A binder at this site has to cover a water-repelling patch of leucine, alanine, valine and tyrosine while also satisfying the charged side chains around it, which are costly to bury without a partner. The site is a mostly helical surface on a DsrE/DsrF-like family protein from Alkalimonas.

Target sequence: MSYSTLIWLQSSPYNSSAAREALDYILALAAVDCPAQLLLSGPAVCLLQPHADVSAALQLKDCSKLLGLFELYDLPVPLVCQDSLNQYQPEPGQLNQAITLLSKQQITERLARFQHVVTL

Starting binder: SEEEEERILEKAKKALKVKAEIYKGDIEGLIKAAERLIEVIKKHGNFPPDFIDRLIKELKEILKELQ

The predicted pose of the binder on its target:
Amino acid sequence: MSYSTLIWLQSSPYNSSAAREALDYILALAAVDCPAQLLLSGPAVCLLQPHADVSAALQLKDCSKLLGLFELYDLPVPLVCQDSLNQYQPEPGQLNQAITLLSKQQITERLARFQHVVTL
Amino acid sequence: SEEEEERILEKAKKALKVKAEIYKGDIEGLIKAAERLIEVIKKHGNFPPDFIDRLIKELKEILKELQ
């Protein structure tokens, strides 16, 4: 099924609340039957495999629980920039959730499929 | 329709309750989540004002119970 809205998260989950806000927005859209596709690129890929940091880990645990709700809401698995994952998380095969890896070229092509792209 | 209104209301209430369990004591975060639910429902639906008033009231009741 084609989705009309993409939520593009690019900011570090350690430096801002943008990750929790983006996930909350996606879940709010799902609640009204307007599911959106999540795309992670740049330092946002750290959301998938957070480094150990007690205070930051608490905020990222909220995000991990929110991501866990995607299956319950029949949301698509996140799209993840392969180059970004290689740069920020050297062991991508140890992820806790299903994702779709895209090259930079594939991201450019996929963005054209959406009517609305929200960048965070 | 009244059937769609009830379905959306119940989904919104469930979503806020689930976030309340995740956010645990972050009342400001939960208030923002409730405001976002209302905003999204207003933007993506064509619901009458009395339904929006009911939605606001019921989400406020959930927030009050968590204080």
């Amino acid at each position: 099924m084609s989705y009309s809205t993409l939520i593009w998260l690019q900011s570090s989950p350690y430096n801002s609340s943008a990750a929790r806000e983006a996930l909350d927005y996606i879940l709010a859209l799902a609640a009204v039957d307007c599911p959106a596709q999540l795309l992670l690129s740049g330092p946002a890929v750290c959301l998938l495999q957070p480094h150990a940091d007690v205070s930051a880990a608490l905020q990222l645990k909220d995000c991990s629980k929110l991501l866990g709700l995607f299956e319950l809401y029949d949301l698509p698995v996140p799209l993840v920039c392969q180059d970004s994952l290689n740069q920020y998380q050297p062991e991508p095969g140890q992820l806790n959730q299903a994702i779709t890896l895209l090259s930079k070229q594939q991201i450019t092509e996929r963005l054209a499929r959406f009517q609305h792209v929200v960048t965070l | 329709s009244e059937e769609e209104e009830e379905r959306i209301l119940e989904k919104a209430k469930k979503a806020l309750k689930v976030k309340a369990e995740i956010y645990k004591g972050d009342i400001e975060g939960l208030i923002k989540a409730a405001e976002r639910l209302i905003e999204v429902i207003k933007k993506h639906g064509n619901f009458p004002p009395d339904f929006i008033d009911r939605l606001i009231k019921e989400l406020k009741e959930i927030l009050k119970e968590l204080q």

Every structure and binding effect here is computed, and none is measured.

In the starting model, the binder's first helix runs from target D33 past L27 and L69 to R20, while its second helix lies over target Y25, A28, L29 and V32. Each round alters the incumbent, meaning the best design so far, and is judged against it.

## Round 1

Introduce K19L and predicted binding declines. In the first helix, binder K19 forms a salt bridge with target D24, hydrogen-bonds to its backbone and rests against L27. Leucine keeps hydrocarbon bulk but can make neither polar bond, which may be why the variant has no reliable placement on the target.

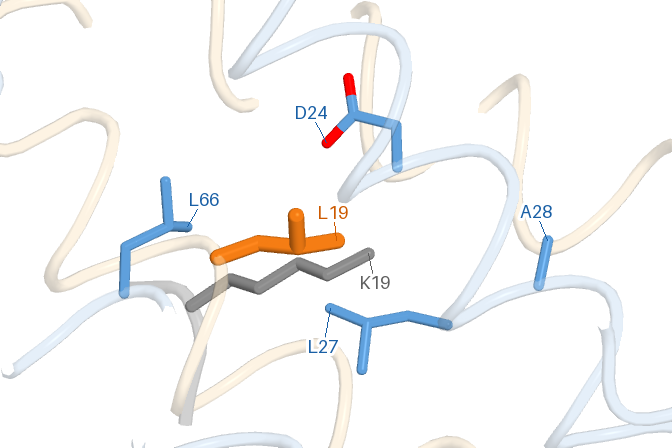
K19L beside target D24, L27, A28 and L66, with the old side chain gray, the new one orange and target residues blue. These views use one predicted model apiece and draw its polar contacts as dashes; the text follows the consensus of the predictions, so the two can differ.

## Round 2

K19F+L37I on the binder: predicted binding is down against the incumbent. Phenylalanine also removes the charge facing target D24, while isoleucine reshapes the second-helix contact with target A28. The modelled complex is uncertain, and the two effects cannot be separated.

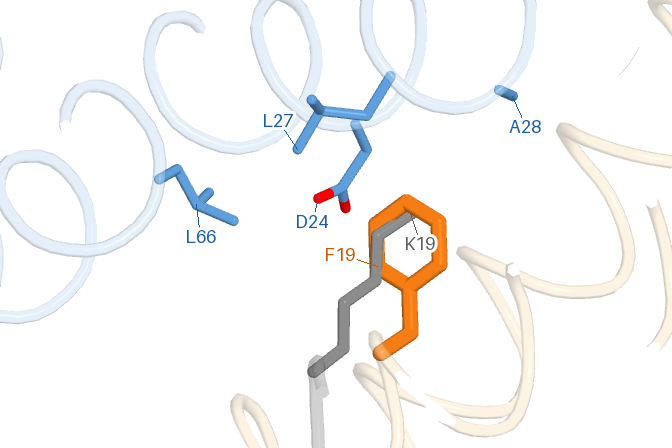
K19F with target D24, L27, A28 and L66.

## Round 3

Applied to the incumbent, E4Y disfavors binding in the model. Binder E4, early in the first helix, has no stable contact to lose, and the variant cannot be placed with confidence. The contacts leave this decline unexplained.

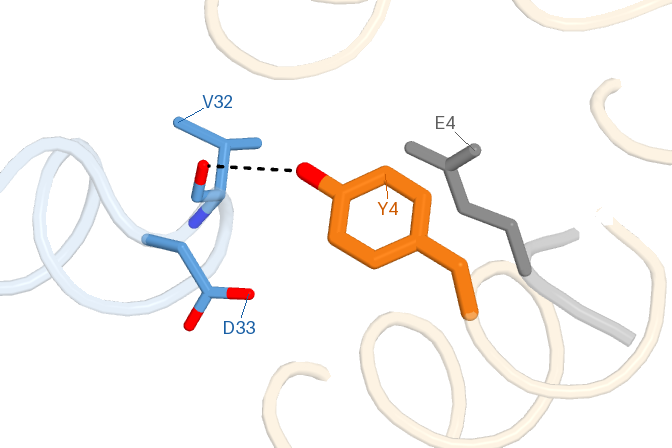
E4Y near target V32 and D33.

## Round 4

Carrying I22E+R36W, the binder is impaired in predicted binding. Binder I22 lies against target D62 and K65, and binder R36 pairs with target D24 while leaning on Y25. No dependable arrangement emerges. A new acid near D62 and the loss of the salt bridge are both plausible costs.

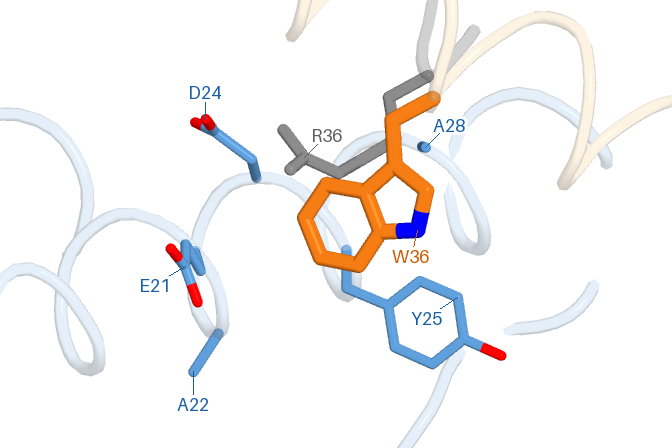
R36W among target E21, A22, D24, Y25 and A28.

## Round 5

Introduce R36H alone and the result is a decline in computed binding, with an uncertain docking position. Histidine is shorter than arginine and mostly neutral, so it probably cannot replace the second helix's salt bridge to target D24.

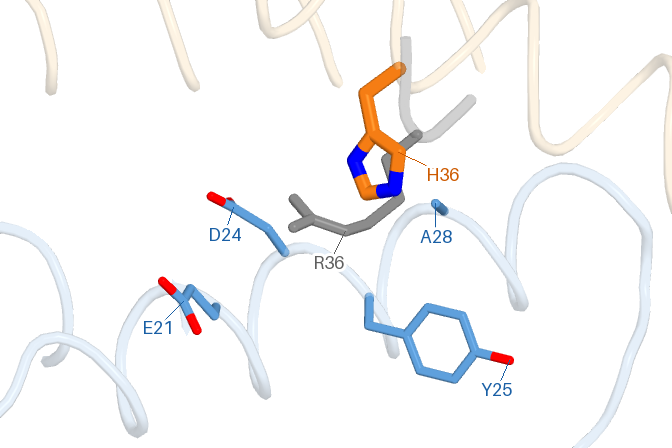
R36H with target E21, D24, Y25 and A28.

## Round 6

I8N+I41M on the binder: modelled binding is down. These isoleucines, one from each helix, both meet target V32 in the incumbent. Polar asparagine or longer methionine could disturb that nonpolar contact, but the variant gives no trustworthy structure to inspect.

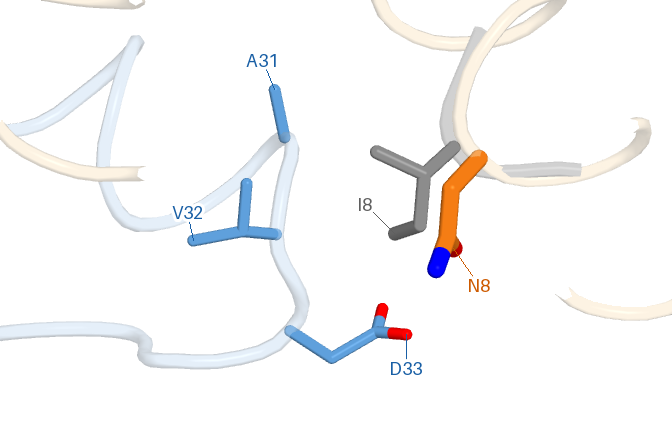
I8N laid onto the earlier design's pose, near target A31, V32 and D33.

## Round 7

Applied together, I22Y+R36M are predicted to disfavor binding. Tyrosine brings a large ring to the position facing target D62 and K65, and methionine drops the charge that pairs with target D24. The binding geometry is unresolved, and either change could be responsible.

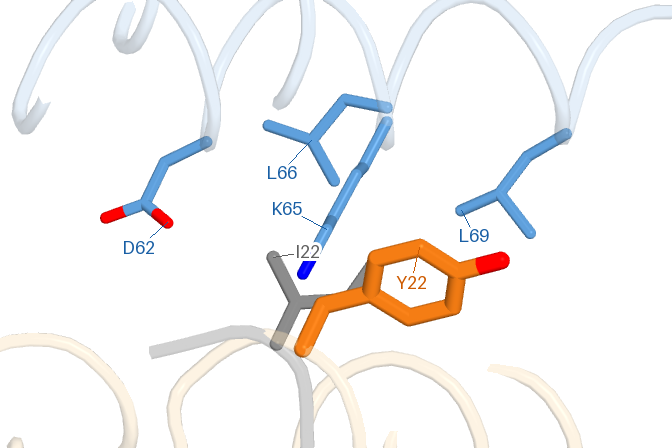
I22Y with target D62, K65, L66 and L69.

## Round 8

Carrying A33H, the binder is expected to bind less well than the incumbent. Binder A33, in the second helix, only grazes target D24. A ring may crowd the place where binder K19 and R36 reach that acid, though no clear placement confirms this.

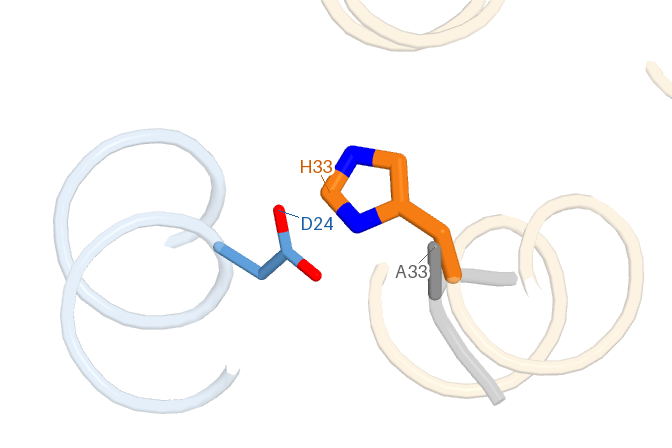
A33H beside target D24.

## Round 9

Introduce R7K+Y23N and predicted binding falls. Near opposite ends of the first helix, binder R7 forms a salt bridge with target D33, and binder Y23 covers target R20 and L66. Asparagine offers much less surface than the ring, but the complex is too uncertain to divide the blame.

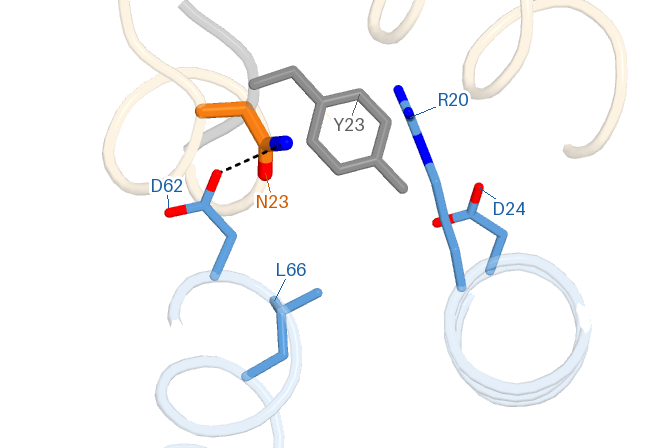
Y23N with target R20, D24, D62 and L66.

## Round 10

R7K alone on the binder: computed binding is down, again without a settled position. Lysine keeps the positive charge, so arginine's reach or its broader hydrogen-bonding group may matter for meeting target D33 in this design.

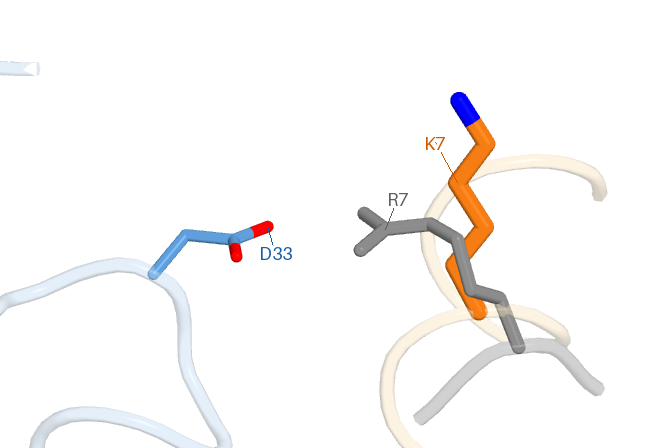
R7K beside target D33.

## Round 11

Applied to the incumbent, V40I disfavors predicted binding. Binder V40, in the second helix, nests among target Y25, A28, L29 and V32. An extra methylene leaves the model unsure of the complex, suggesting that there is little spare room here.

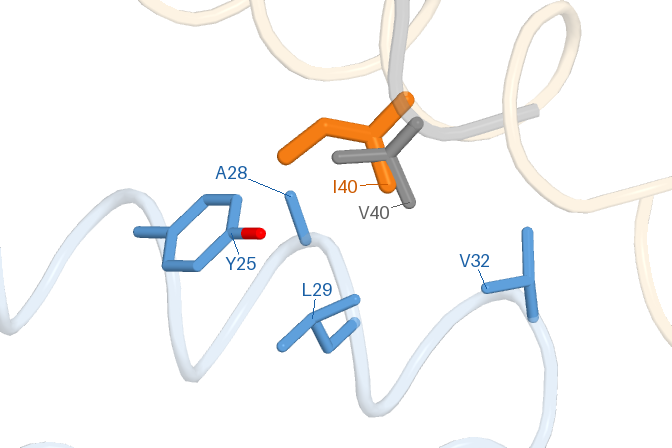
V40I among target Y25, A28, L29 and V32.

## Round 12

Carrying I22L+G29Q+V40E, the binder is impaired in modelled binding and has no reliable fit. Leucine reshapes the contact with target D62 and K65, and glutamine adds bulk where glycine just brushes target R20. Putting a charge in the nonpolar seat of binder V40 looks the most costly, although that change is not isolated.

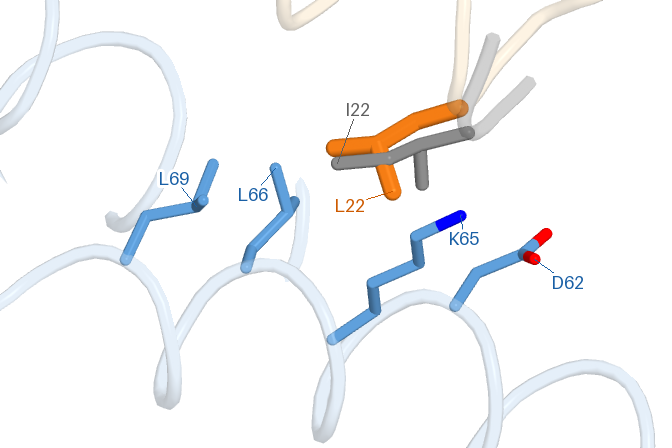
I22L with target D62, K65, L66 and L69.

## Round 13

Introduce I41A and what you get is a large improvement in predicted binding. Binder I41 presses on target V32 from the second helix, whereas alanine hardly reaches it. The gains appear along the first helix: binder K11 now meets target A31, binder I22 reaches target L69, and binder Y23 hydrogen-bonds to target D24.

A reasonable inference is that isoleucine props the surfaces apart, and trimming it lets the whole binder settle. I41A is carried forward.

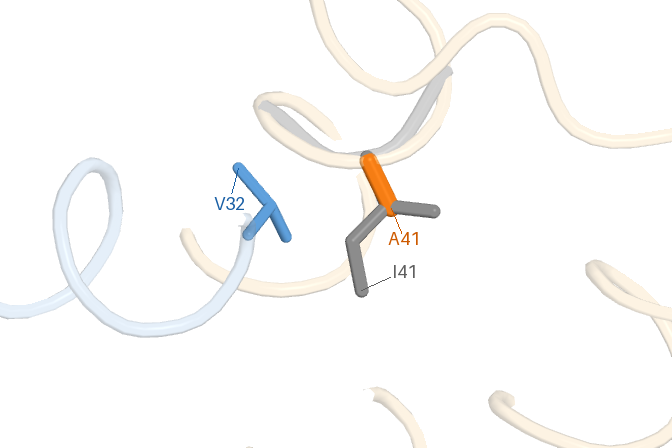
I41A beside target V32.

## Round 14

A15L+G29A on the binder: predicted binding is sharply up. Binder A15 scarcely reaches target Y73, but leucine extends from the middle of the first helix to both L27 and Y73. Binder position 29 still only skims target R20, and binder I22 loses its contact with target L69.

Filling a hydrophobic gap is the more visible explanation, though alanine in place of glycine may also steady the second helix. Both changes join the incumbent.

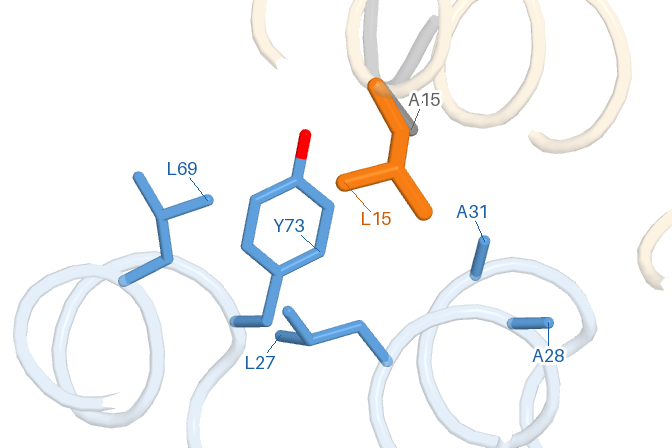
A15L among target L27, A28, A31, L69 and Y73.

## Round 15

Applied to the incumbent, I8R+L15I+H44M strongly disfavors computed binding. Binder R8 gains a salt bridge to target D33 but gives up V32. Binder I15 keeps target Y73 and exchanges L27 for A31, while binder M44 keeps target L29 and loses C34. Binder V40 also comes away from target V32. The new ion pair apparently cannot repay the lost nonpolar packing.

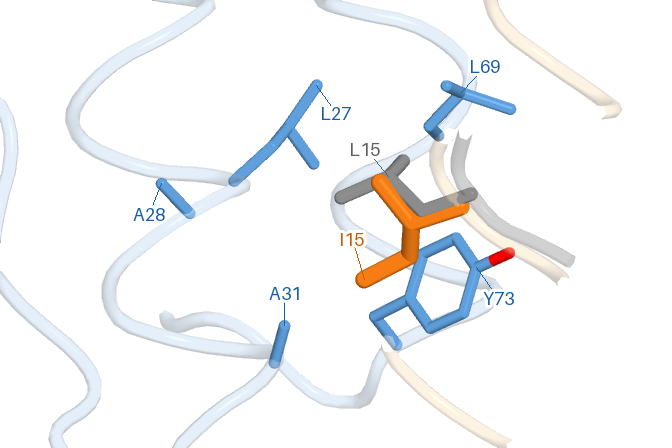
L15I with target L27, A28, A31, L69 and Y73.

## Round 16

Carrying R36T+H44P, the binder is about unchanged in predicted binding. Threonine stays against target Y25 without the bridge to D24, and proline loses the histidine's hold on target L29 and C34. A new hydrogen bond from binder K43 to target Y25 may compensate.

Earlier variants that replace binder R36 all fare worse, but in this setting the arginine appears dispensable. The incumbent stays.

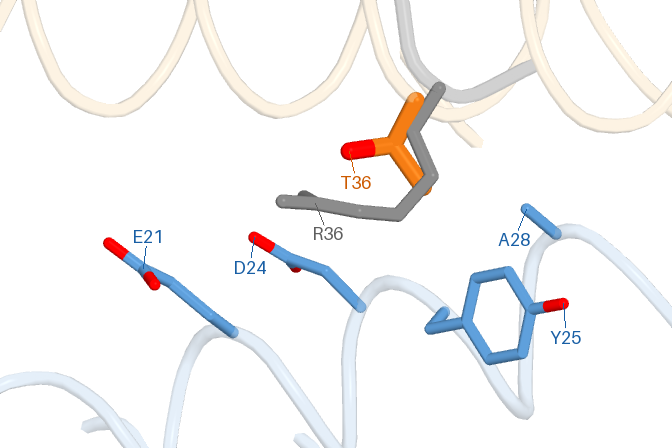
R36T with target E21, D24, Y25 and A28.

## Round 17

Introduce L15I+L37P and modelled binding declines. Binder I15 again trades target L27 for A31 while keeping Y73. Binder P37 still meets target A28, but binder H44 loses target C34. Proline may distort the second helix, and isoleucine, branched nearer the backbone, may fit less well than leucine. Neither is tested alone.

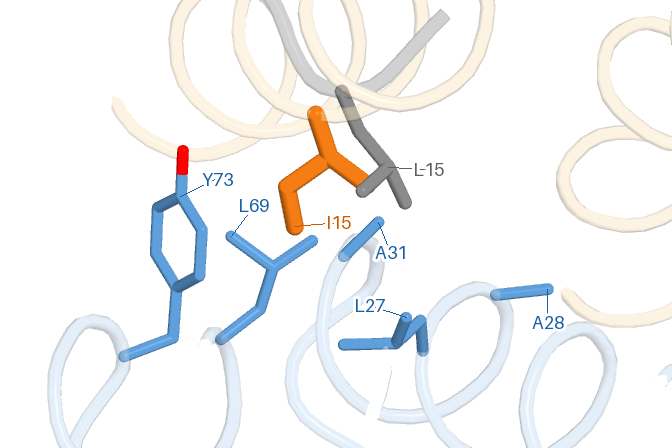
L15I near target L27, A28, A31, L69 and Y73.

## Round 18

E4Y+K17R+V18Q on the binder: predicted binding is up. In the incumbent, binder E4 sits close to the like charge of target D33. Tyrosine removes that repulsion, lies against D33 and hydrogen-bonds to it. Binder Q18 keeps valine's contact with target L69 and adds packing and a hydrogen bond to Y73. Binder position 17 makes no lasting contact as either residue.

E4Y alone is unfavorable in round 3, so either its value depends on the intervening changes or its companions supply the gain. All three are carried forward.

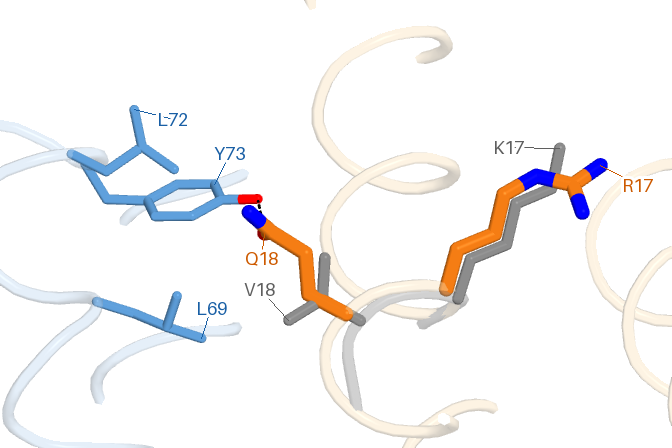
V18Q and K17R with target L69, L72 and Y73.

## Round 19

Applied to the incumbent, D26P+A41T strongly disfavors predicted binding, and the complex becomes uncertain. Proline removes the salt bridge from the binder's loop to target R20 and restricts the backbone. Threonine restores a branched side chain beside target V32, possibly reviving the crowding inferred for isoleucine. Either could explain the drop, and neither is kept.

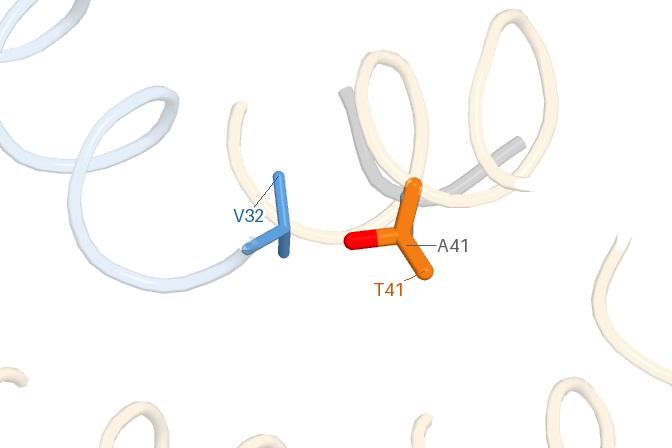
A41T laid onto the earlier design's pose, beside target V32.

## The resulting design

The best design comes from round 18. It carries E4Y+A15L+K17R+V18Q+G29A+I41A, has a confidently modelled interface and is predicted to bind far better than the start.

Final sequence: SEEYEERILEKAKKLLRQKAEIYKGDIEALIKAAERLIEVAKKHGNFPPDFIDRLIKELKEILKELQ

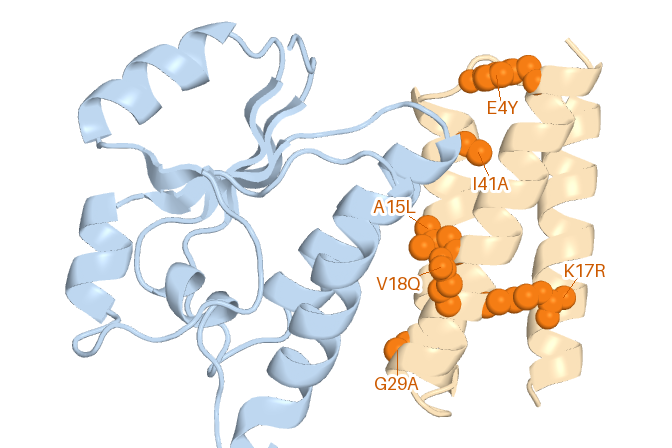
The final complex, with the target pale blue, the binder pale orange and side chains that differ from the start as orange spheres.

## What the target wants

The predictions favor a nonpolar center with carefully sized side chains. On the binder, that means leucine at 15 to span target L27 and Y73, valine at 40 among target Y25, A28, L29 and V32, and a small alanine at 41. Binder I8 and F47 cover target V32, binder L37 covers target A28, and binder I22 lies across target D62, K65, L66 and L69.

Around that center they favor polar partners. Binder K19 supplies a positive charge for target D24, and binder Y23 adds a hydrogen bond to it. Binder D26 offers an acid to target R20, binder K11 and Y4 engage target D33, and binder Q18 bonds to target Y73. Several of these preferences rest on modelled contacts or grouped changes. Binder R36 and H44 also touch the target, but one joint replacement costs little.

The predictions argue against hydrophobic replacements for binder K19, added bulk at 33, 40 or 41, and probably charges at the nonpolar positions 8 and 40. At this site, shortening a side chain can be worth more than the contact it makes if the rest of the binder then fits more closely.